# Shaping a nanobody against an addiction module antidote protein

The target is an addiction module antidote protein, the antitoxin partner of a bacterial toxin–antitoxin pair. The site considered here is a mostly helical surface in the first half of the chain shown, where methionines, alanines and a tyrosine are bordered by acidic residues.

Target sequence: MKRHDDAVVEMLRQDPGMALDYLRAAFDELDEQGGEAAFLMALRHVVEAQGGMAVVAERAKVSRESLYRALSPKGNPTLRTMTAVIKATGIQFHDLMHVH

Starting nanobody (VHH) sequence: QVQLVESGGGLVQPGGSLRLSCAASGFTFSGASMYWVRQPPGKGLEWVSGIFSSGGGTIYADSVEGRFTIIRDNDKKMVYLQMTSLKTEDTAVYYCAKGHFASPYDELDYEGQGTQVTVSS

A model of the two together, with the target as the first chain:
Amino acid sequence: MKRHDDAVVEMLRQDPGMALDYLRAAFDELDEQGGEAAFLMALRHVVEAQGGMAVVAERAKVSRESLYRALSPKGNPTLRTMTAVIKATGIQFHDLMHVH
Amino acid sequence: QVQLVESGGGLVQPGGSLRLSCAASGFTFSGASMYWVRQPPGKGLEWVSGIFSSGGGTIYADSVEGRFTIIRDNDKKMVYLQMTSLKTEDTAVYYCAKGHFASPYDELDYEGQGTQVTVSS
């Protein structure tokens, strides 16, 4: 049976343009209960769709282990790490703050 | 307060079709990701389908992909599940649920009272 996470990653691979909208939606929900964990998991899905942890960690110049820990429900990455990872997926951090 | 009201269930023969509806209120509907989950007789909840807040992103469980379609109407604050080619294995109580699109379905924020779908010859 296909896992929910696998279905999301498959969707993002089939429609790469959706990644920005997906992260924006998660960013908009940050203040809700569970929103921080959900945002980290959303970024993990984008990372997995964009070549995986190893590829994105290389681009972001962070260790693979640090990236795994950061992109988890209990992760607490620094702002520097978050910015680097988001940029490594081809998204500018300020684009997440864009109001529709 | 968040309310989700499911309807449209019923008794149908294998191969038949049904359309489930979910009326939502008490939250900003256009900003929320929505799910259909189901509980087969004597089993726990399992995810069926999800739809992203913009309506562009949809996901389906393998068991329903190609047969079920999730649809949202932000103007009417409605979520639908169009079911076709129904099988006896689809017999379950179906719930509409609000949750984070990135979160596991079993940690959904809210769910309604459900609507019974019975597929039987």

Residues are numbered sequentially along each chain, not by an antibody scheme. All structures and effects described here come from a structure prediction model, and real binding may differ.

In the starting complex, binder Y35, W47 and I59 gather around target H4, while binder D62 and E65 pair with target K2. The binder's second and third complementarity-determining regions (CDR2 and CDR3) cover the nonpolar surface. Each mutant is made from, and compared with, the best design so far, called the incumbent.

## 1. G57N

The G57N mutant, modelled in complex with the target, seems about as good a binder as the start. In CDR2, G57 only grazes target M11 and M18. Asparagine packs against both and hydrogen-bonds to target D15, but these gains may be offset by the cost of replacing a flexible glycine. The starting design remains the incumbent.

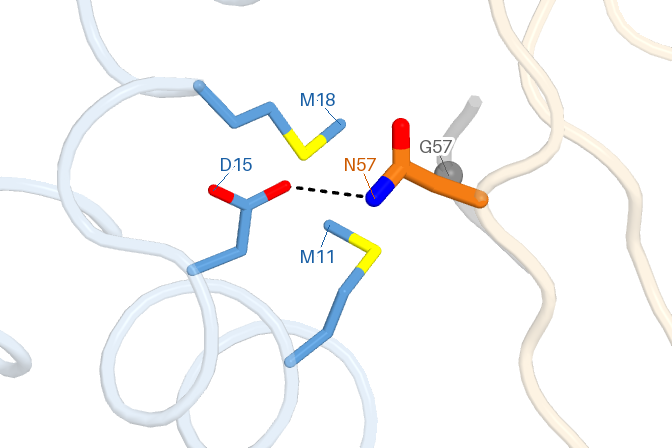
G57N is shown beside target M11, D15 and M18, with the old side chain in gray, the new one in orange and target residues in blue. In every panel, a dashed line is a polar contact in that particular model; the description keeps to bonds found in a majority of the models.

## 2. H100S

When it comes to H100S, predicted binding gets better. In CDR3, H100 lies against target E29 and A38 and hydrogen-bonds to E29 and the Q33 backbone. Serine keeps no lasting contact, but binder F101 now reaches target V8, and binder D109 no longer sits near the like charge of target E32. These indirect changes may outweigh the lost bonds. This mutant becomes the incumbent.

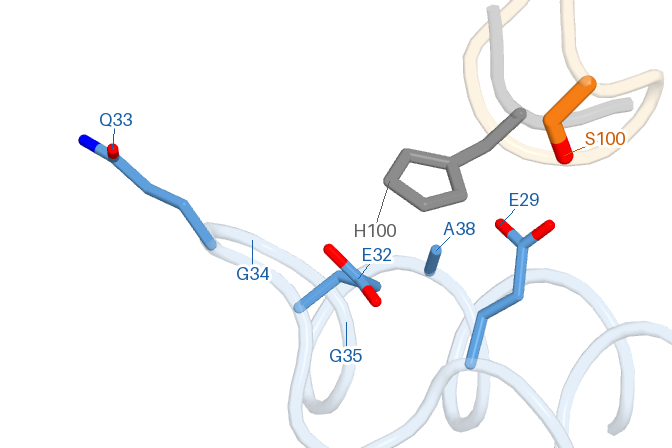
H100S is shown with target E29, E32, Q33 and A38.

## 3. F52N, F101I and S103R

Assessing F52N, F101I and S103R together suggests far poorer predicted binding. In the incumbent, F52 of CDR2 covers target M18, D21, Y22 and A25, F101 covers target V8, M11 and Y22, and S103 skims target A38. The mutant cannot be placed reliably on the target. Removing both aromatic rings is a plausible cause, although the substitutions cannot be judged separately here. None is kept.

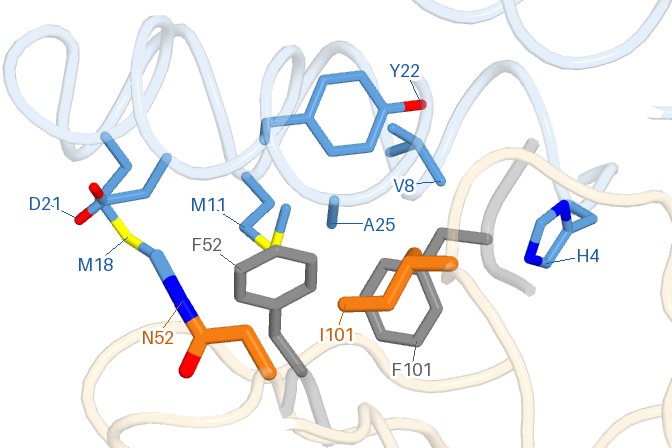
F52N and F101I are shown with target V8, M11, M18, Y22 and A25.

## 4. F52M

Modelled with the target, the F52M mutant appears to be a much weaker binder. The ring that rests on target M18, D21, Y22 and A25 is gone, and no dependable binding arrangement emerges. Methionine is nonpolar too, so side-chain shape or rigidity probably matters as well. F52 stays.

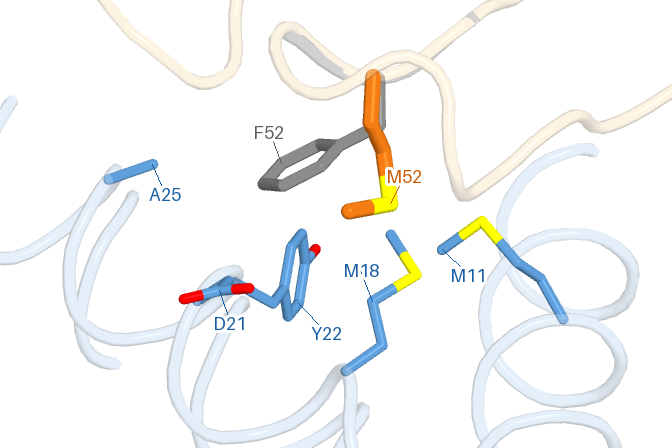
The F52M mutant is laid onto the incumbent's pose, near target M18, D21, Y22 and A25.

## 5. G57Y

With G57Y, binding is predicted to get worse. Where glycine hardly meets the target, tyrosine lies against M11, D15 and M18 and hydrogen-bonds to D15. As with asparagine, added contacts bring no benefit, and they do not explain the decline. The incumbent keeps G57.

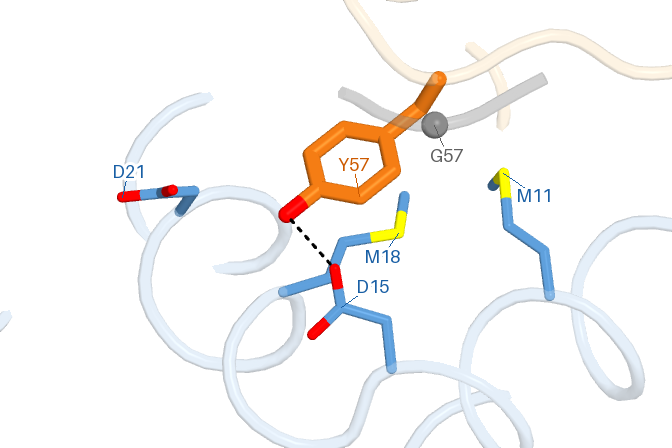
G57Y is shown with target M11, D15, M18 and D21.

## 6. F52G

Modelling F52G suggests much poorer binding. Glycine leaves no side chain to cover the target helix from M18 to A25, and the nanobody's placement becomes uncertain. This patch seems to need nonpolar bulk from the binder, and the incumbent is unchanged.

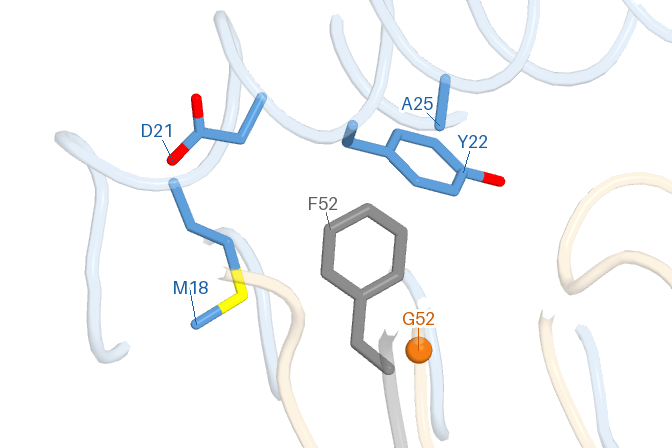
F52G is shown with target M18, D21, Y22 and A25.

## 7. S103R

The S103R mutant, in its modelled complex, is seemingly a far stronger binder. Serine at this CDR3 position only brushes target A38. Arginine packs against A38, forms a salt bridge with target E29 and hydrogen-bonds to the backbone of target Q33. Its long stem and positive tip appear well suited to a nonpolar surface with an acidic rim. Any such benefit was hidden in mutant 3 by the accompanying substitutions. The new incumbent carries H100S and S103R.

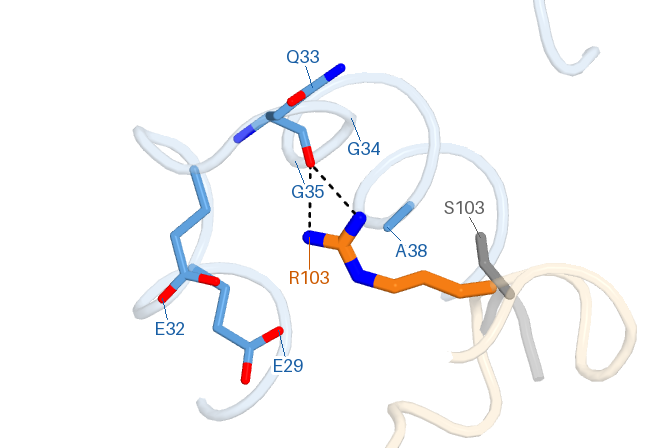
S103R is shown with target E29, E32, Q33 and A38.

## 8. F52Y, S54I and Y105R

As for F52Y, S54I and Y105R, predicted binding gets much worse. Y52 retains target M18 and Y22 but loses D21 and A25. Nearby I54, like the serine before it, makes only glancing contact. In CDR3, R105 preserves the tyrosine's packing against target H4 and adds a hydrogen bond to it. The reduced coverage at position 52 may contribute, but no single substitution can be blamed. All are discarded.

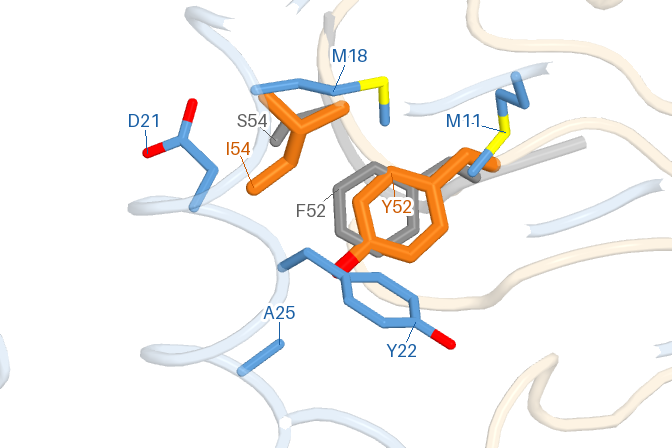
F52Y and S54I are shown with target M18, D21, Y22 and A25.

## 9. S33M, F52L and S100H

Evaluating S33M, F52L and S100H together points to better predicted binding. In CDR1, S33 has no stable partner, whereas methionine reaches target Y22. L52 trades the phenylalanine's contacts with target D21, Y22 and A25 for M11, while keeping M18. At position 100, a serine that skims target E29 gives way to a histidine that lies against target Y22, A25 and A26 and hydrogen-bonds to the Y22 backbone.

Histidine thus returns with different partners from those it had at the start. The substitutions may cooperate, with M33 and H100 covering surface that position 52 vacates. All three join R103 in the new incumbent.

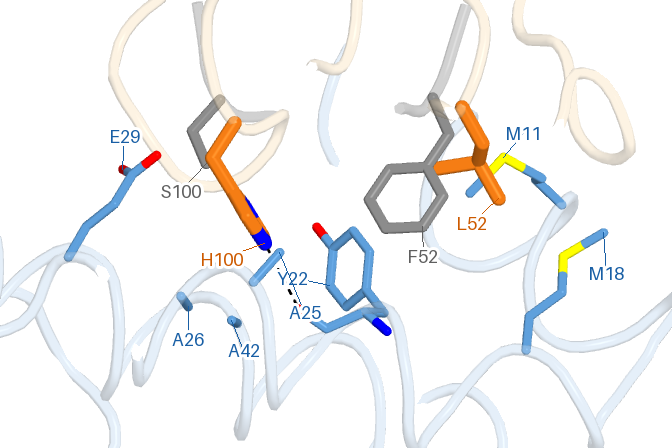
F52L and S100H are shown with target M11, M18, Y22, A25 and A26.

## 10. G56N, I59L and F101Y

The mutant combining G56N, I59L and F101Y is modelled as a much weaker binder. Its contacts do not show why: position 56 still grazes target M18, position 59 still meets A7, V8 and M11, and position 101 still meets V8, M11 and Y22. Burying the tyrosine hydroxyl or moving the branch point at position 59 could be costly, but neither is tested alone. The incumbent stands.

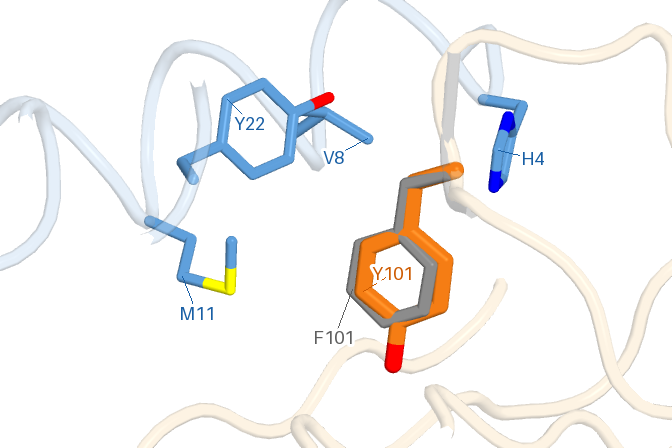
F101Y is shown with target H4, V8, M11 and Y22.

## 11. A102N

When it comes to A102N, computed binding gets far worse. Binder A102 nestles against target A38, M41 and A42. Asparagine instead meets target G34 and hydrogen-bonds to the Q33 backbone, while binder H100 loses its hold on target Y22 and A25. A polar group seems to suit the alanine's nonpolar niche poorly, and gains elsewhere, including a hydrogen bond from binder S54 to target D21, do not compensate. A102 stays.

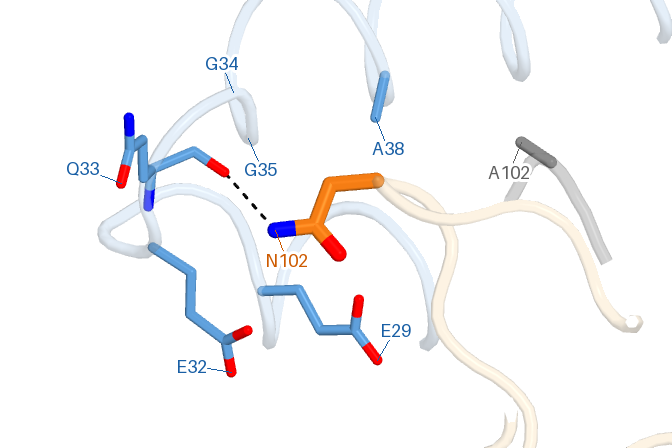
A102N is shown near target Q33, G34 and A38, with the incumbent laid onto the mutant's pose.

## 12. A102F

Modelling A102F suggests far poorer binding. Phenylalanine keeps the alanine's partners and extends to target Y22, A25 and A26, the surface that binder H100 occupies. H100 gives up Y22 and A25 and hydrogen-bonds to target E29 instead. The large ring probably gains its contacts by displacing a useful neighbour, and it is not kept.

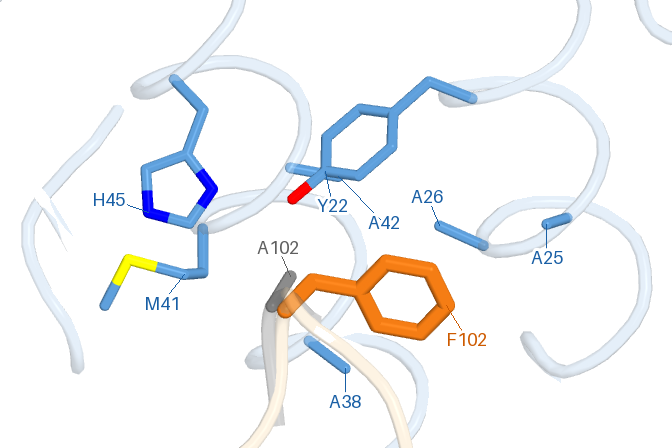
A102F is shown with target Y22, A25, A26, A38, M41 and A42.

## 13. R103Q

The R103Q mutant, modelled on the target, looks to be a far weaker binder. In the incumbent, R103 forms salt bridges with target E29 and E32, bonds to the Q33 backbone and rests on A38. Glutamine retains only a light touch on A38. Like serine, it is polar but neutral and shorter than arginine, which implies that charge and reach matter here. R103 is retained.

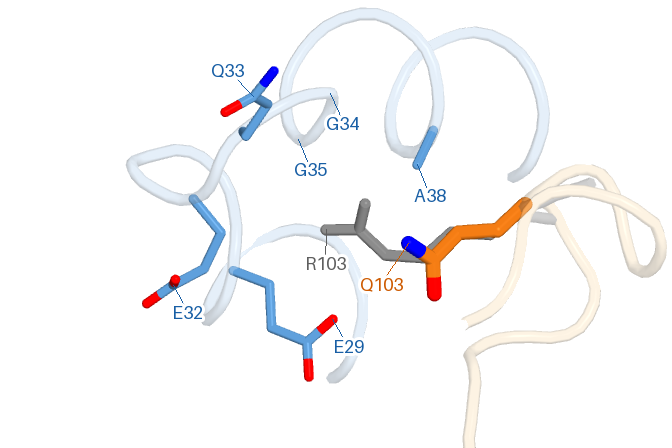
R103Q is shown with target E29, E32, Q33 and A38.

## 14. Y35L, A102L and R103T

With Y35L, A102L and R103T, expected binding falls sharply. Leucine at position 35, just after CDR1, loses the tyrosine's hydrogen bond and packing with target H4. L102 keeps the alanine's partners and adds target H45. T103 abandons the arginine's salt bridges, and its backbone bonds to target H4. Binder D62 and E65 also lose their polar links to target K2, suggesting a broader shift of the interface that cannot be assigned to one substitution. The incumbent is unchanged.

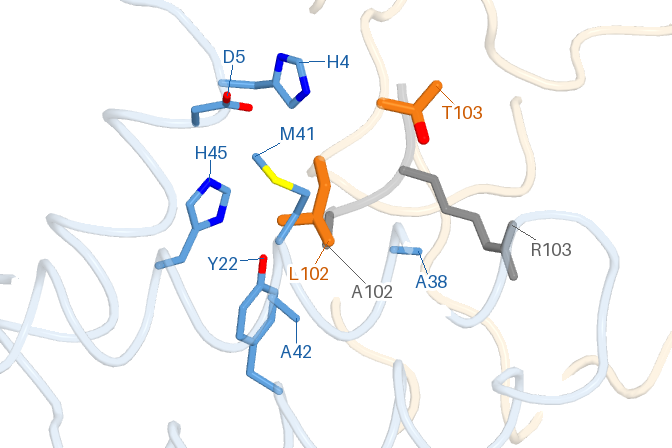
A102L and R103T are shown with target H4, A38, M41, A42 and H45.

## 15. M33I

Assessing M33I suggests poorer predicted binding. Methionine packs against target Y22, whereas isoleucine merely brushes target A25, although binder L52 now meets Y22. The shorter, branched side chain seems to lack the reach needed from CDR1. M33 stays.

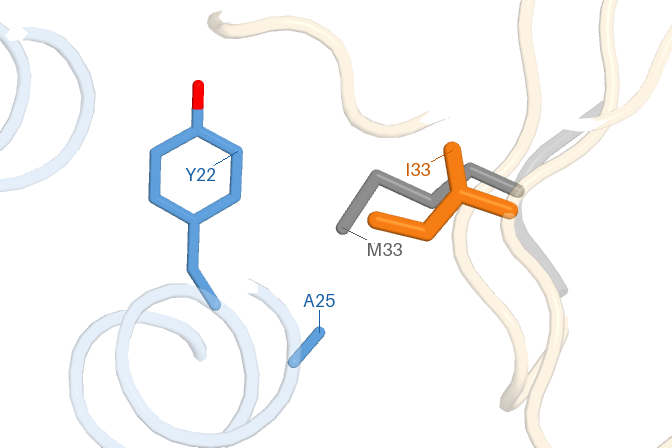
M33I is shown with target Y22 and A25.

## 16. L52F, G56R and H100I

The mutant carrying L52F, G56R and H100I is seemingly a weaker binder in the modelled complex. F52 exchanges target M11 for D21 and Y22. R56, replacing a glycine with little contact, forms a salt bridge with target D15 and rests on M18. I100 meets target A26 and E29 but loses Y22 and A25, and its side chain cannot hydrogen-bond. That loss may outweigh the new salt bridge, though the effects are not separated. None of these is carried forward.

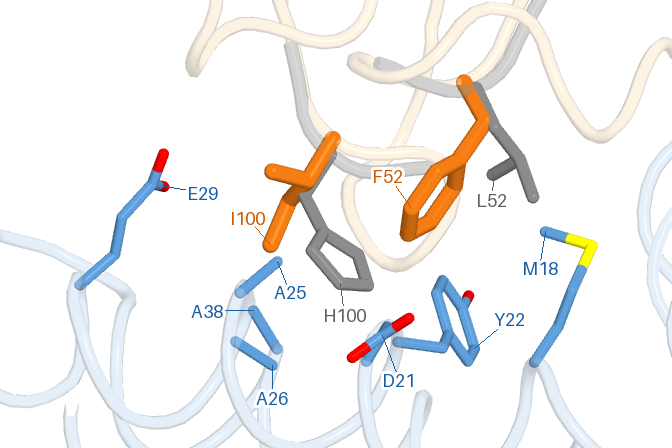
L52F and H100I are shown with target M18, D21, Y22, A26 and E29.

## 17. H100S

Now, when H100S is made in the present incumbent, predicted binding gets far worse. Serine gives up the packing against target Y22, A25 and A26 and the bond to the Y22 backbone, and scarcely reaches E29. New contacts from binder M33, L52 and S54 do not make up the difference, so H100 stays.

The same substitution is favourable in mutant 2, where histidine faces target E29 and Q33. Its value evidently depends on where the surrounding residues let it sit.

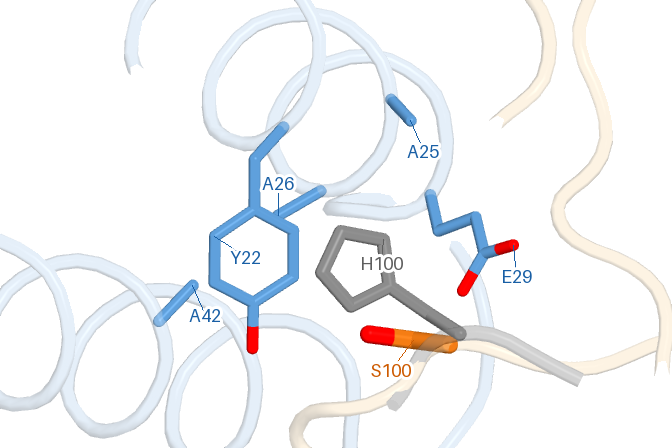
H100S is shown with target Y22, A25, A26 and E29.

## 18. A102M

Modelling A102M points to much poorer binding. Methionine keeps target A38 and A42 but exchanges M41 for Y22, and binder E65 comes near the like charge of target E10. Together with the asparagine and phenylalanine results, this suggests that position 102 has little room for anything beyond a methyl group. The incumbent stands.

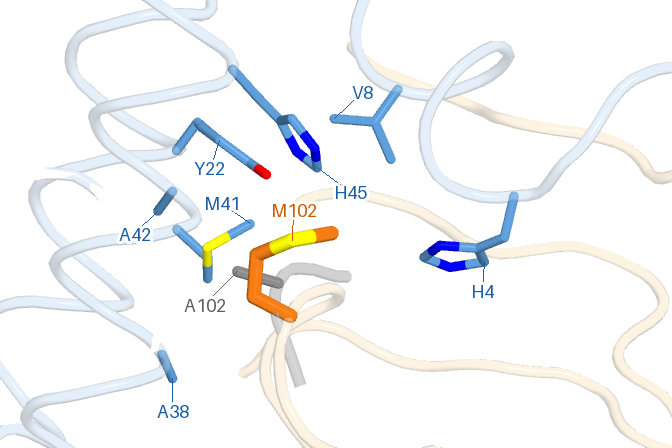
A102M is shown with target Y22, A38, M41 and A42.

## The best design and what the target favours

Mutant 9 is the best design overall. It differs from the start by S33M, F52L and S103R, has a confidently modelled interface and is predicted to bind far better.

Final sequence: QVQLVESGGGLVQPGGSLRLSCAASGFTFSGAMMYWVRQPPGKGLEWVSGILSSGGGTIYADSVEGRFTIIRDNDKKMVYLQMTSLKTEDTAVYYCAKGHFARPYDELDYEGQGTQVTVSS

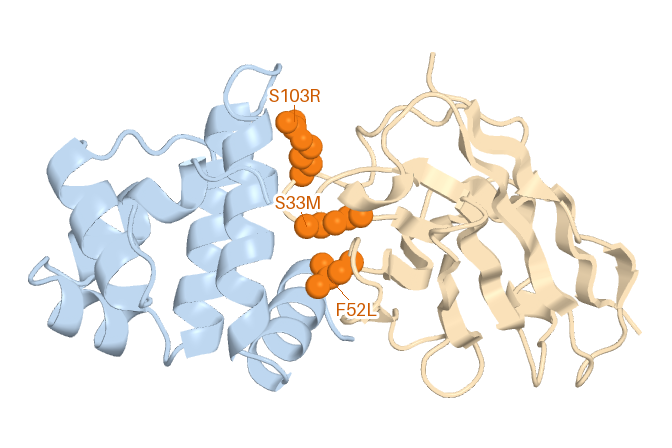
The whole final complex is shown with the target in pale blue, the binder in pale orange and the side chains that differ from the start as orange spheres.

The predictions favour a binder whose CDR3 combines close nonpolar packing with a well-placed positive charge. Single substitutions give the clearest support to arginine at 103, reaching target E29 and E32, and to a small alanine at 102, against target A38, M41 and A42. Histidine is favoured at 100 when it can lie along target Y22, A25 and A26.

Over the target's nonpolar patch, the preferred design places a long methionine at 33 against Y22, leucine at 52 against M11 and M18, and phenylalanine at 101 against V8, M11 and Y22. Leucine is supported only in company with M33 and H100, and phenylalanine serves best at 52 in the earlier background. Binder Y35, W47 and Y105 surround target H4, I59 covers target A7, V8 and M11, and D62 and E65 hold target K2, although neither these residues nor F101 are tested individually.

The predictions disfavour enlarging position 102, removing the charge at 103, putting glycine or methionine at 52, and placing isoleucine at 33 or tyrosine at 57. Extra contacts alone are a poor guide, since the favoured side chains are those that fit their own patch of the target while leaving room for their neighbours.